Designing a minibinder for ribosomal protein uL22

A surface that mixes nonpolar and charged side chains poses a double problem: a binder has to cover the greasy groups without cutting the neighbouring charges off from water or a polar partner. The site here is a largely helical surface of this kind on the large ribosomal subunit protein uL22 from Myxococcia, and the binder is a 78-residue helical protein. None of these binders has been made or assayed, and all structures and outcomes are computed predictions.

Target sequence: MTEQKKPKREKAKAEARKQARQDGPVTARLQAARISARKVRVLADVVRGMPVGEAITVLSFQQRAGAPLLQRVLHSAVANADQRKLDIDQLVVADVQIDKAGVMRRHLPRAHGRATPIRKQLAHITVKLAAPAAE

Starting binder: SDDSEEAVEVLIDIAESMIEYLKRNFAKYKDEIERVESRLKKLRERLKRDPESADIKEFMEIQRMLVRLFRKFKRKHQ

Predicted starting complex, target first:
């Protein structure tokens, strides 16, 4: 059983851009969130596959470990879905993608020779909402 | 390993917060809520004794029960 041929050439590029604008998964992204990617992945595992309304509710019960940050991204995704006139009640968190975004350096006055670099881990959080995967 | 322990702690904290909310606001289902709480307490005690015994499947089942109760709560209070 072969899948359809993947898009090729300029036609594939145009089609991909069209889908991303029109009817692809509803996405939202939070760049450079002040949280380690590993901690957000824990939350991602809890909410992945969950109806988006339930995911937001679950995250509202926790104020640490980046739950508010993921909740913000989910709210943004819901707003985007609402603008597309999609039925929020039929959407699930189809994907949560977390990328390491580097380390934020903080400038703190310190005695010379005793540097304590404050390394704030940053992550990019991308959420995709879609209808539940068909069997 | 510290991230793994923190992950389990976060999951349990979420479930405990949902239980507290439901106990305070959905007293009609108190017995069912307390059964879920008892299961979560047993899971927490097992993980305290043996952190390697963690099974995300059991936590996800508890979370699913809590979400179901929360749906009943929302439906009854609309």
């Amino acid at each position: 059983m072969t899948e359809q041929k993947k898009p090729k050439r300029e036609k594939a590029k145009a089609e991909a851009r069209k889908q991303a604008r029109q009817d692809g998964p509803v996405t939202a992204r939070l760049q450079a969130a002040r949280i380690s990617a590993r901690k957000v992945r824990v939350l991602a595992d809890v909410v992945r596959g969950m109806p988006v309304g339930e995911a937001i509710t679950v995250l509202s019960f926790q104020q640490r470990a980046g739950a508010p940050l993921l909740q913000r991204v989910l709210h943004s995704a819901v707003a985007n879905a609402d603008q597309r006139k999609l039925d929020i009640d039929q959407l699930v968190v189809a994907d949560v993608q977390i990328d390491k975004a580097g380390v934020m350096r903080r400038h703190l006055p310190r005695a010379h020779g005793r540097a304590t670099p404050i390394r704030k881990q940053l992550a990019h959080i991308t959420v995709k909402l879609a209808a539940p995967a068909a069997e | 390993s510290d991230d793994s322990e923190e992950a389990v702690e976060v999951l349990i904290d979420i479930a405990e917060s949902m239980i507290e909310y439901l106990k305070r606001n959905f007293a009609k289902y108190k017995d069912e809520i307390e059964r879920v709480e008892s299961r979560l307490k047993k899971l927490r005690e097992r993980l305290k004794r043996d952190p390697e015994s963690a099974d995300i499947k059991e936590f996800m089942e508890i979370q699913r029960m809590l979400v179901r109760l929360f749906r009943k709560f929302k439906r009854k209070h609309q």

The starting binder has no reliably modelled position on the target. Each variant is built from, and compared with, the parent sequence, meaning the best design up to that point. Mutations always refer to the binder.

Variant 1. If E6D/M18E is introduced, binding is predicted to weaken. These changes shorten one acid in the binder's first helix and replace a nonpolar side chain with another acid. Neither parent nor variant docks convincingly, so contacts cannot explain the difference.

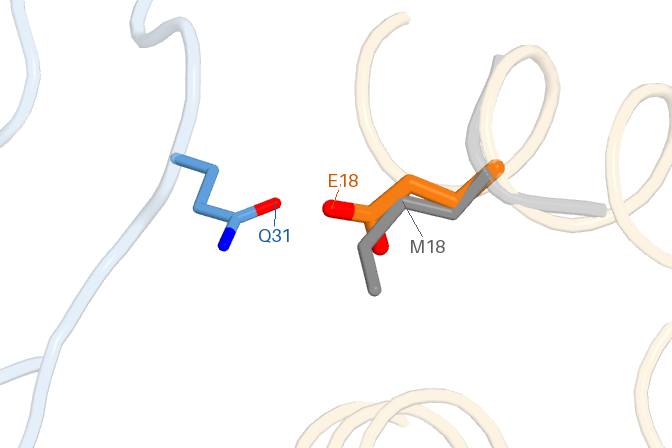
M18E near target Gln31, with the old binder laid onto the new pose; in the close-ups the old side chain is gray, the new one orange and the target's residues blue. Throughout, dashed lines are the polar contacts of just the one model drawn; the text follows the consensus of the predictions, so the two can differ.

Variant 2. After I14V/L22F/R71A, the binder is expected to hold the target about as tightly as the parent does. Val14, in the first helix, now rests against target Gln62, but Phe22 and Ala71 find no lasting partner. The mutations are not kept.

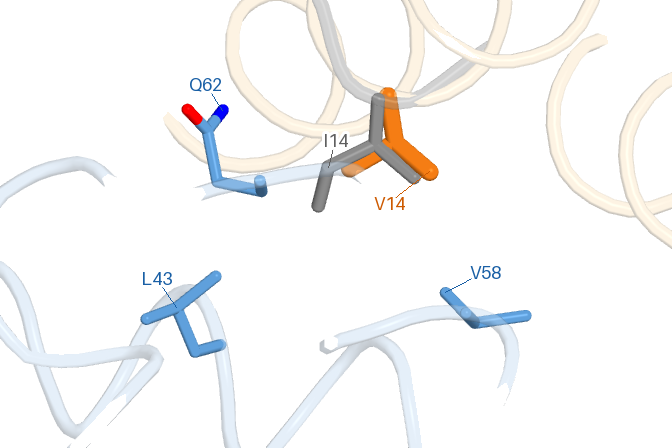
I14V with target Leu43, Val58 and Gln62.

Variant 3. The I14L/F70E variant is a roughly equivalent binder in the prediction. It rearranges an aliphatic side chain in the first helix and trades a ring in the third for an acid. With no dependable pose before or after, it says little about either position, and the parent stays.

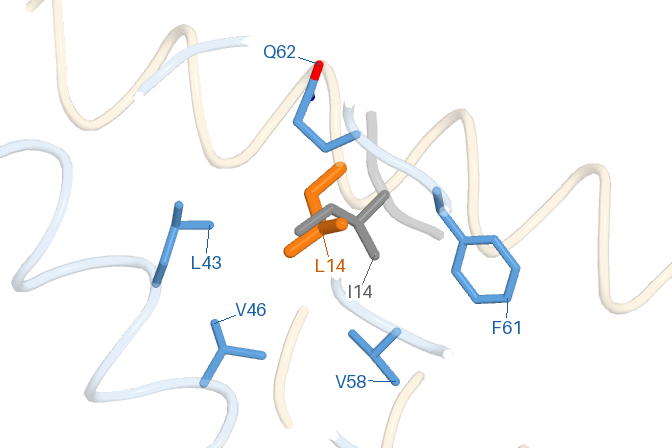
I14L with target Leu43, Val46, Val58, Phe61 and Gln62.

Variant 4. For E9R/V67L, predicted binding is much higher, and a defined interface appears. Leu67, in the third helix, lies against target Glu54 and Val58, while Arg9, in the first, only grazes target Arg64. Leucine reaches farther than valine and suits a helix better, which may explain the gain, although its effect is not separated from that of the charge reversal. This becomes the parent sequence.

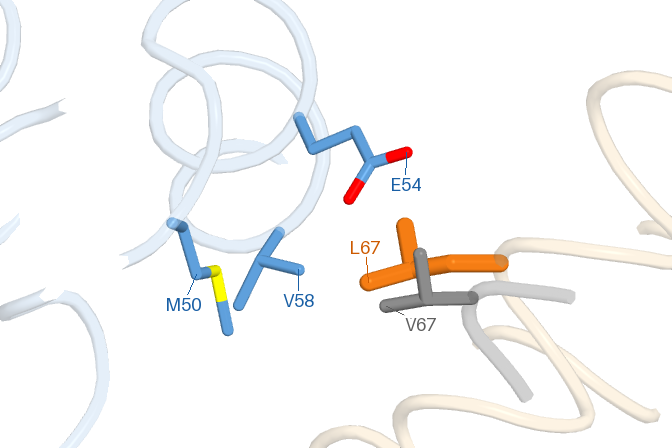
V67L with target Met50, Glu54 and Val58.

Variant 5. If M18W/M60Q is introduced, predicted binding weakens sharply. In the parent, Met18 leans on target Phe61, and Met60, in the third helix, brushes target Val46. The variant no longer docks reliably. An indole may be too bulky beside Phe61, or glutamine too polar beside Val46.

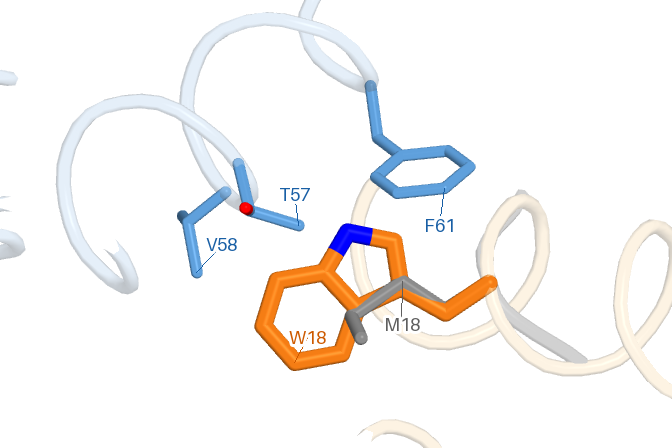
M18W with target Thr57, Val58 and Phe61, the variant laid onto the earlier design's pose.

Variant 6. After E6L/F70P, the modelled binder holds on more loosely than the parent. Leu6 keeps the contact that Glu6 makes with target Val42 but cannot form its salt bridge to target Arg64. Pro70 gives up the phenyl ring's contacts with target Thr57 and Phe61 and, lacking a backbone amide hydrogen, may also distort the third helix.

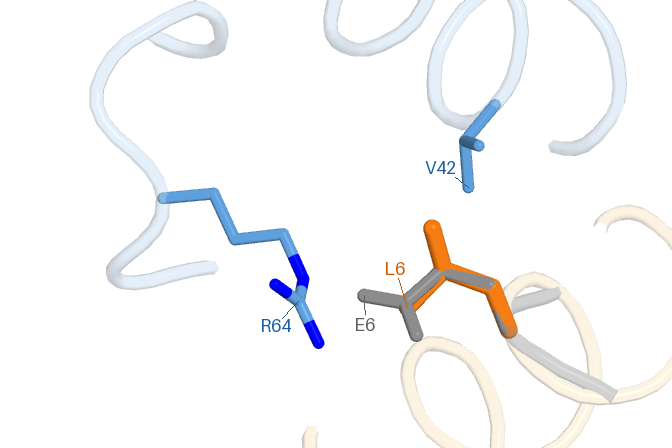
E6L with target Val42 and Arg64.

Variant 7. The V10W/L11I/S17L variant is predicted to be a far weaker binder, with no trustworthy pose. All these first-helix positions face the target in the parent: Val10 nestles among Val42, Leu43, Val46 and Arg64, Leu11 meets Val46, and Ser17 meets Phe61. Crowding by tryptophan at the enclosed position 10 is a plausible cause, though the other mutations may contribute.

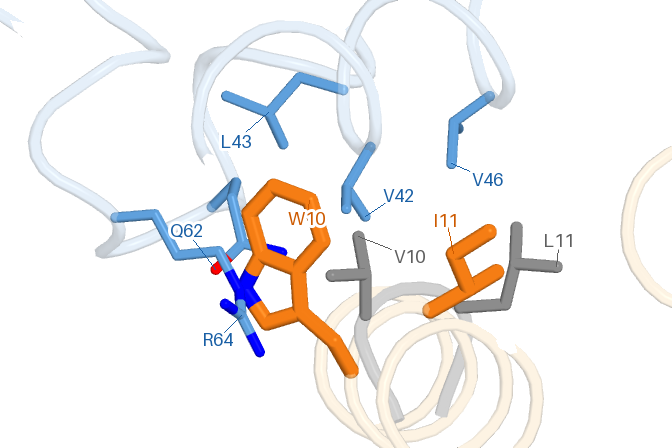
V10W and L11I with target Val42, Leu43, Val46, Gln62 and Arg64, the variant laid onto the earlier design's pose.

Variant 8. For Q63L/L67E, computed binding is lower. Leu63, in the third helix, touches target Val58 just as the glutamine does. Glu67 loses Val58 and lies against target Thr57 and Glu54, bringing two negative charges together. That repulsion, with the loss of a nonpolar contact, is the likelier cost.

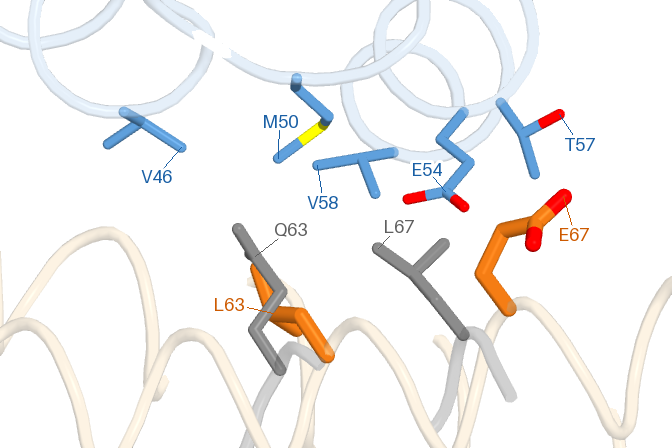
L67E and Q63L with target Val46, Met50, Glu54, Thr57 and Val58.

Variant 9. If E6M/Q63W is introduced, binding is expected to weaken. Met6 leaves target Val42 and the Arg64 salt bridge to lie along target Arg38 and Lys39. Trp63 adds target Val46 to its Val58 contact, but binder Val10 loses target Arg64 and binder Leu67 loses Val58. The larger residue seems to gain surface at the expense of the existing fit.

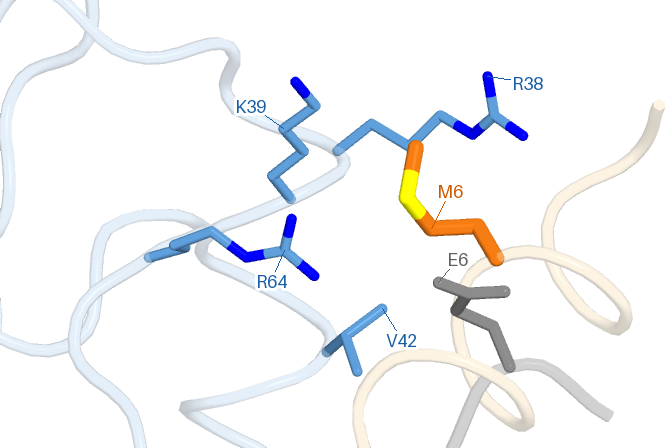
E6M with target Arg38, Lys39, Val42 and Arg64.

Variant 10. After M18F/L67Y, the predicted hold is looser than the parent's. Phe18 still meets target Phe61, while Tyr67 leaves target Val58 and spreads over Gly53, Glu54 and Thr57. Binder Met60 gains target Met50, but binder Phe70 loses Phe61 and binder Arg71 loses its salt bridge to Glu54. The added rings probably shift how the third helix sits.

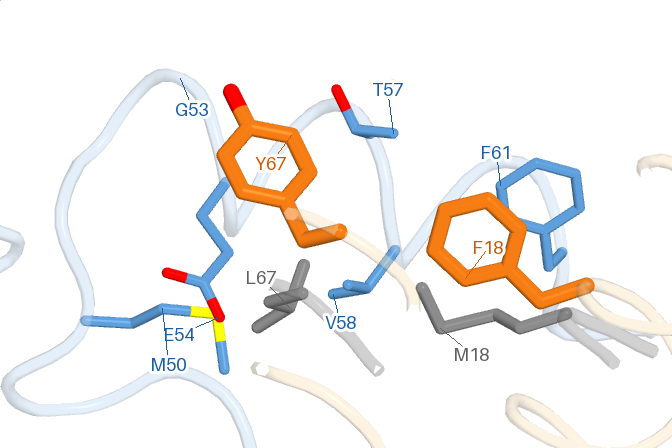
L67Y and M18F with target Met50, Gly53, Glu54, Thr57, Val58 and Phe61.

Variant 11. The V10A/L11R/I14V variant is a much weaker binder in the model and has no settled pose. It trims Val10 in its nonpolar niche, puts a charge where Leu11 meets target Val46, and shortens Ile14, which rests on target Val58 and Gln62. The smaller side chains may leave the centre of the interface underfilled, but the arginine's share is unknown.

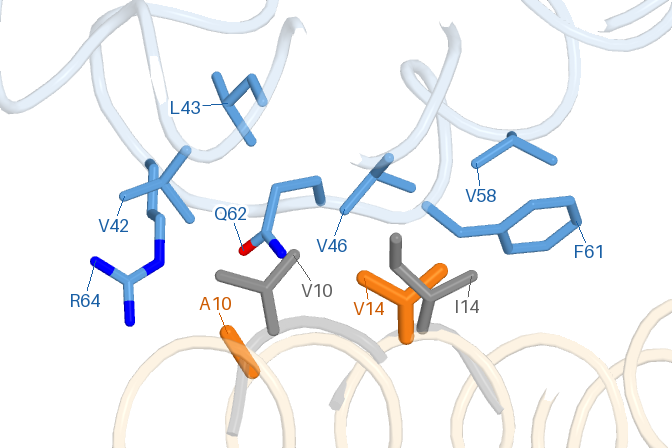
V10A and I14V with target Val42, Leu43, Val46, Val58, Phe61, Gln62 and Arg64, the variant laid onto the earlier design's pose.

Variant 12. For L11R/R49V/R64Q, predicted binding is higher. Arg11 keeps the leucine's contact with target Val46 and adds a hydrogen bond to the backbone of target Asp45. In the third helix, Gln64 hydrogen-bonds to target Glu54, where the binder's former arginine has no regular partner. Position 49, in the second helix, makes no persistent contact either way. The new hydrogen bonds plausibly supply the gain, and Arg11 alone seems unlikely to explain the previous result. All three mutations enter the parent sequence.

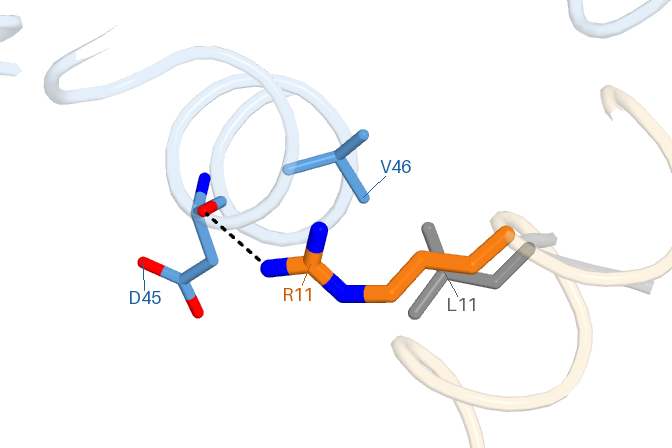
L11R with target Asp45 and Val46.

Variant 13. If A7F/S17R is introduced, modelled binding weakens greatly. Ala7 only skims target Val42 and Val46, whereas Phe7 presses on Asp45 and Val46. Arg17 keeps target Phe61 and adds a hydrogen bond to target Gln63, but the bond from binder Gln64 to target Glu54 disappears. The contacts do not fully explain so large a drop; the bigger side chains may push the binder out of position.

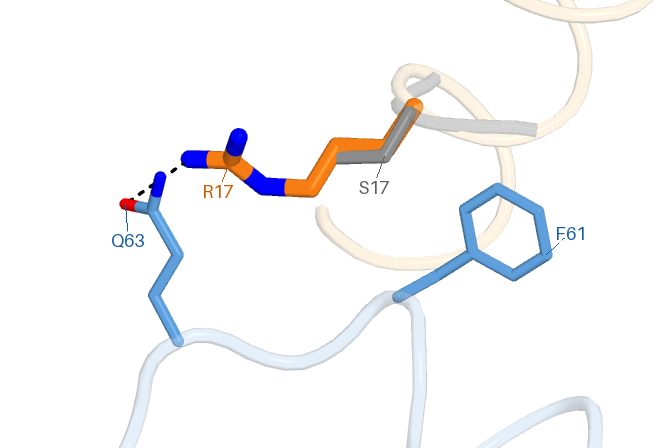
S17R with target Phe61 and Gln63.

Variant 14. After R11F/Q64Y, the binder is predicted to hold on far more loosely than the parent. Phe11 still covers target Val46 but cannot hydrogen-bond to the Asp45 backbone, and Tyr64 loses Glu54 without finding another partner. Losing both polar links supports the idea that they matter, without showing which matters more.

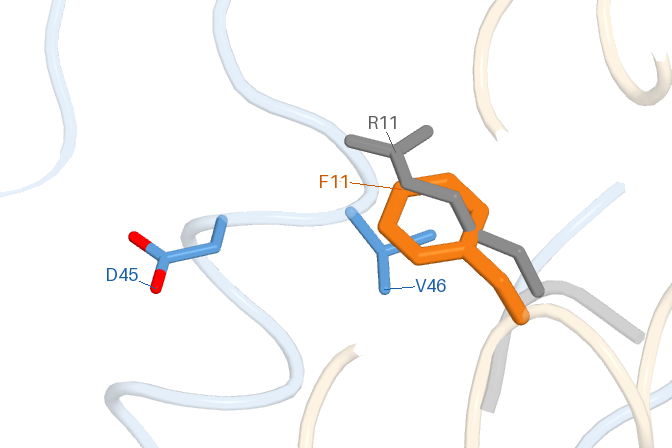
R11F with target Asp45 and Val46.

Variant 15. The E6W/V10S variant is expected to be a far weaker binder and cannot be placed with confidence. In this parent, Glu6 touches target Val42 and pairs with target Arg38, while Val10 contacts target Val42, Val46 and Arg64. Tryptophan removes the acid from a basic neighbourhood, and serine offers a small polar group to a largely nonpolar niche. Either could be costly.

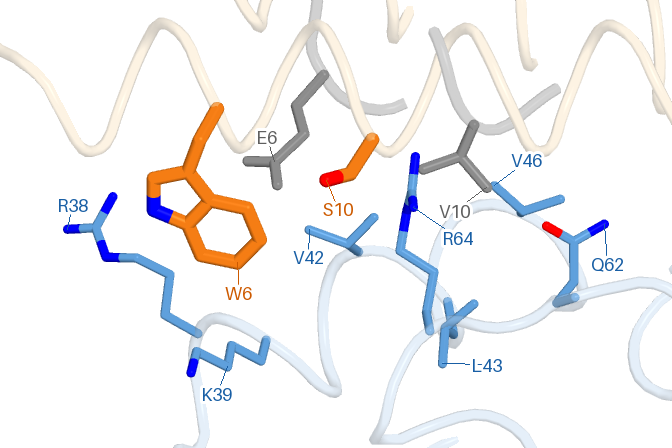
V10S and E6W with target Arg38, Lys39, Val42, Leu43, Val46, Gln62 and Arg64.

Variant 16. For Q64V/F70E, computed binding is much lower. Val64 cannot hydrogen-bond to target Glu54, and Glu70 abandons the phenylalanine's contacts with target Thr57 and Phe61. F70E also appears in variant 3 with no net penalty, probably because that parent has no defined interface to lose.

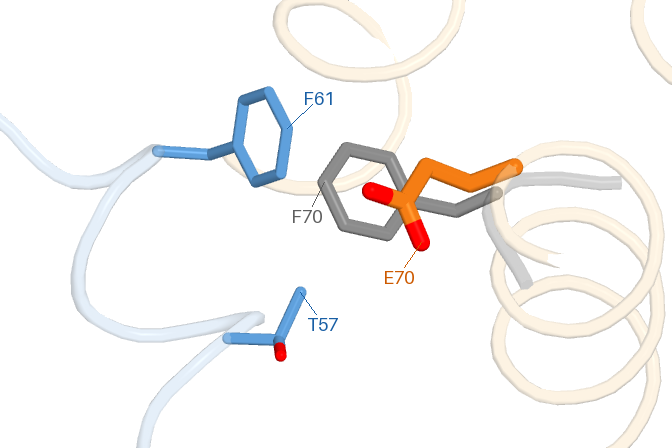
F70E with target Thr57 and Phe61.

Variant 17. If E6D/M18S/L67I is introduced, predicted binding falls steeply and the pose becomes uncertain. Aspartate may be too short for the salt bridge from Glu6 to target Arg38, and serine too small to cover target Phe61 as Met18 does. Isoleucine branches close to the backbone, like the original valine, and may fit target Glu54 and Thr57 less well than Leu67. These effects cannot be separated.

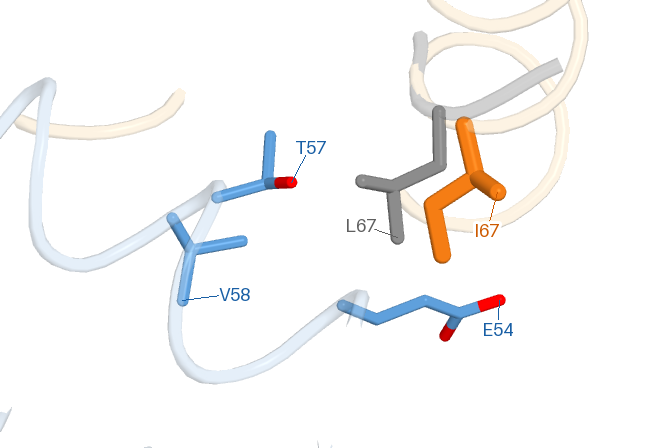
L67I with target Glu54, Thr57 and Val58, the variant laid onto the earlier design's pose.

Variant 18. After A7V/D13E, the binder is predicted to hold the target more tightly than the parent does. Val7 turns the alanine's glancing approach into real contact with target Val42 and Asp45. Asp13 only just reaches target Gln62, whereas Glu13, one methylene longer, hydrogen-bonds to it and forms a salt bridge with target Arg64. Binder Val10 also gains Gln62. These modest extensions of the first helix's side chains seem to close gaps without crowding, and both are kept.

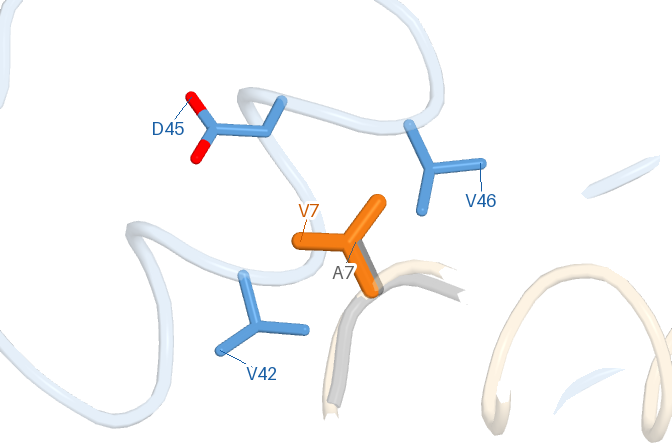
A7V with target Val42, Asp45 and Val46.

This last variant is the best design overall. It carries A7V/E9R/L11R/D13E/R49V/R64Q/V67L, has a confidently modelled interface, and is predicted to bind far better than the starting sequence.

Final binder: SDDSEEVVRVRIEIAESMIEYLKRNFAKYKDEIERVESRLKKLRERLKVDPESADIKEFMEIQQMLLRLFRKFKRKHQ

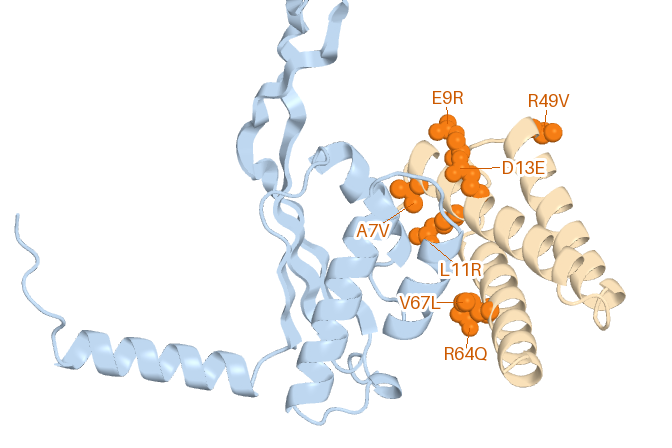
The whole final complex, with the target pale blue, the binder pale orange and the side chains that differ from the start as orange spheres.

The predictions favor a binder that lays its first and third helices over target Val42, Val46, Val58 and Phe61, mostly using aliphatic side chains of moderate size. Binder Val7 and Val10 cover the Val42 end, with the stem of Arg11 against Val46, and Ile14 and Leu67 meet over Val58. Binder Ser17, Met18, Tyr21 and Phe70 surround Phe61. Position 10 looks especially particular, since every variant that makes it larger or smaller loses its pose, though always alongside other mutations.

Around this core, the models favor polar side chains long enough to reach their partners: binder Glu6 and Glu13 for target Arg64, Glu13 also for target Gln62, and binder Gln64 and Arg71 for target Glu54. The hydrogen bond from binder Arg11 to target Asp45 is less secure, as it is absent from the final model. The predictions argue against new aromatic bulk at binder positions 7, 10, 18, 63 and 67, large residues at 17, an acid at 67 beside target Glu54, and removal of the glutamate at 6, the glutamine at 64 or the ring at 70. Because these mutations are all tried in combination, the overall pattern is firmer than the verdict on any single residue.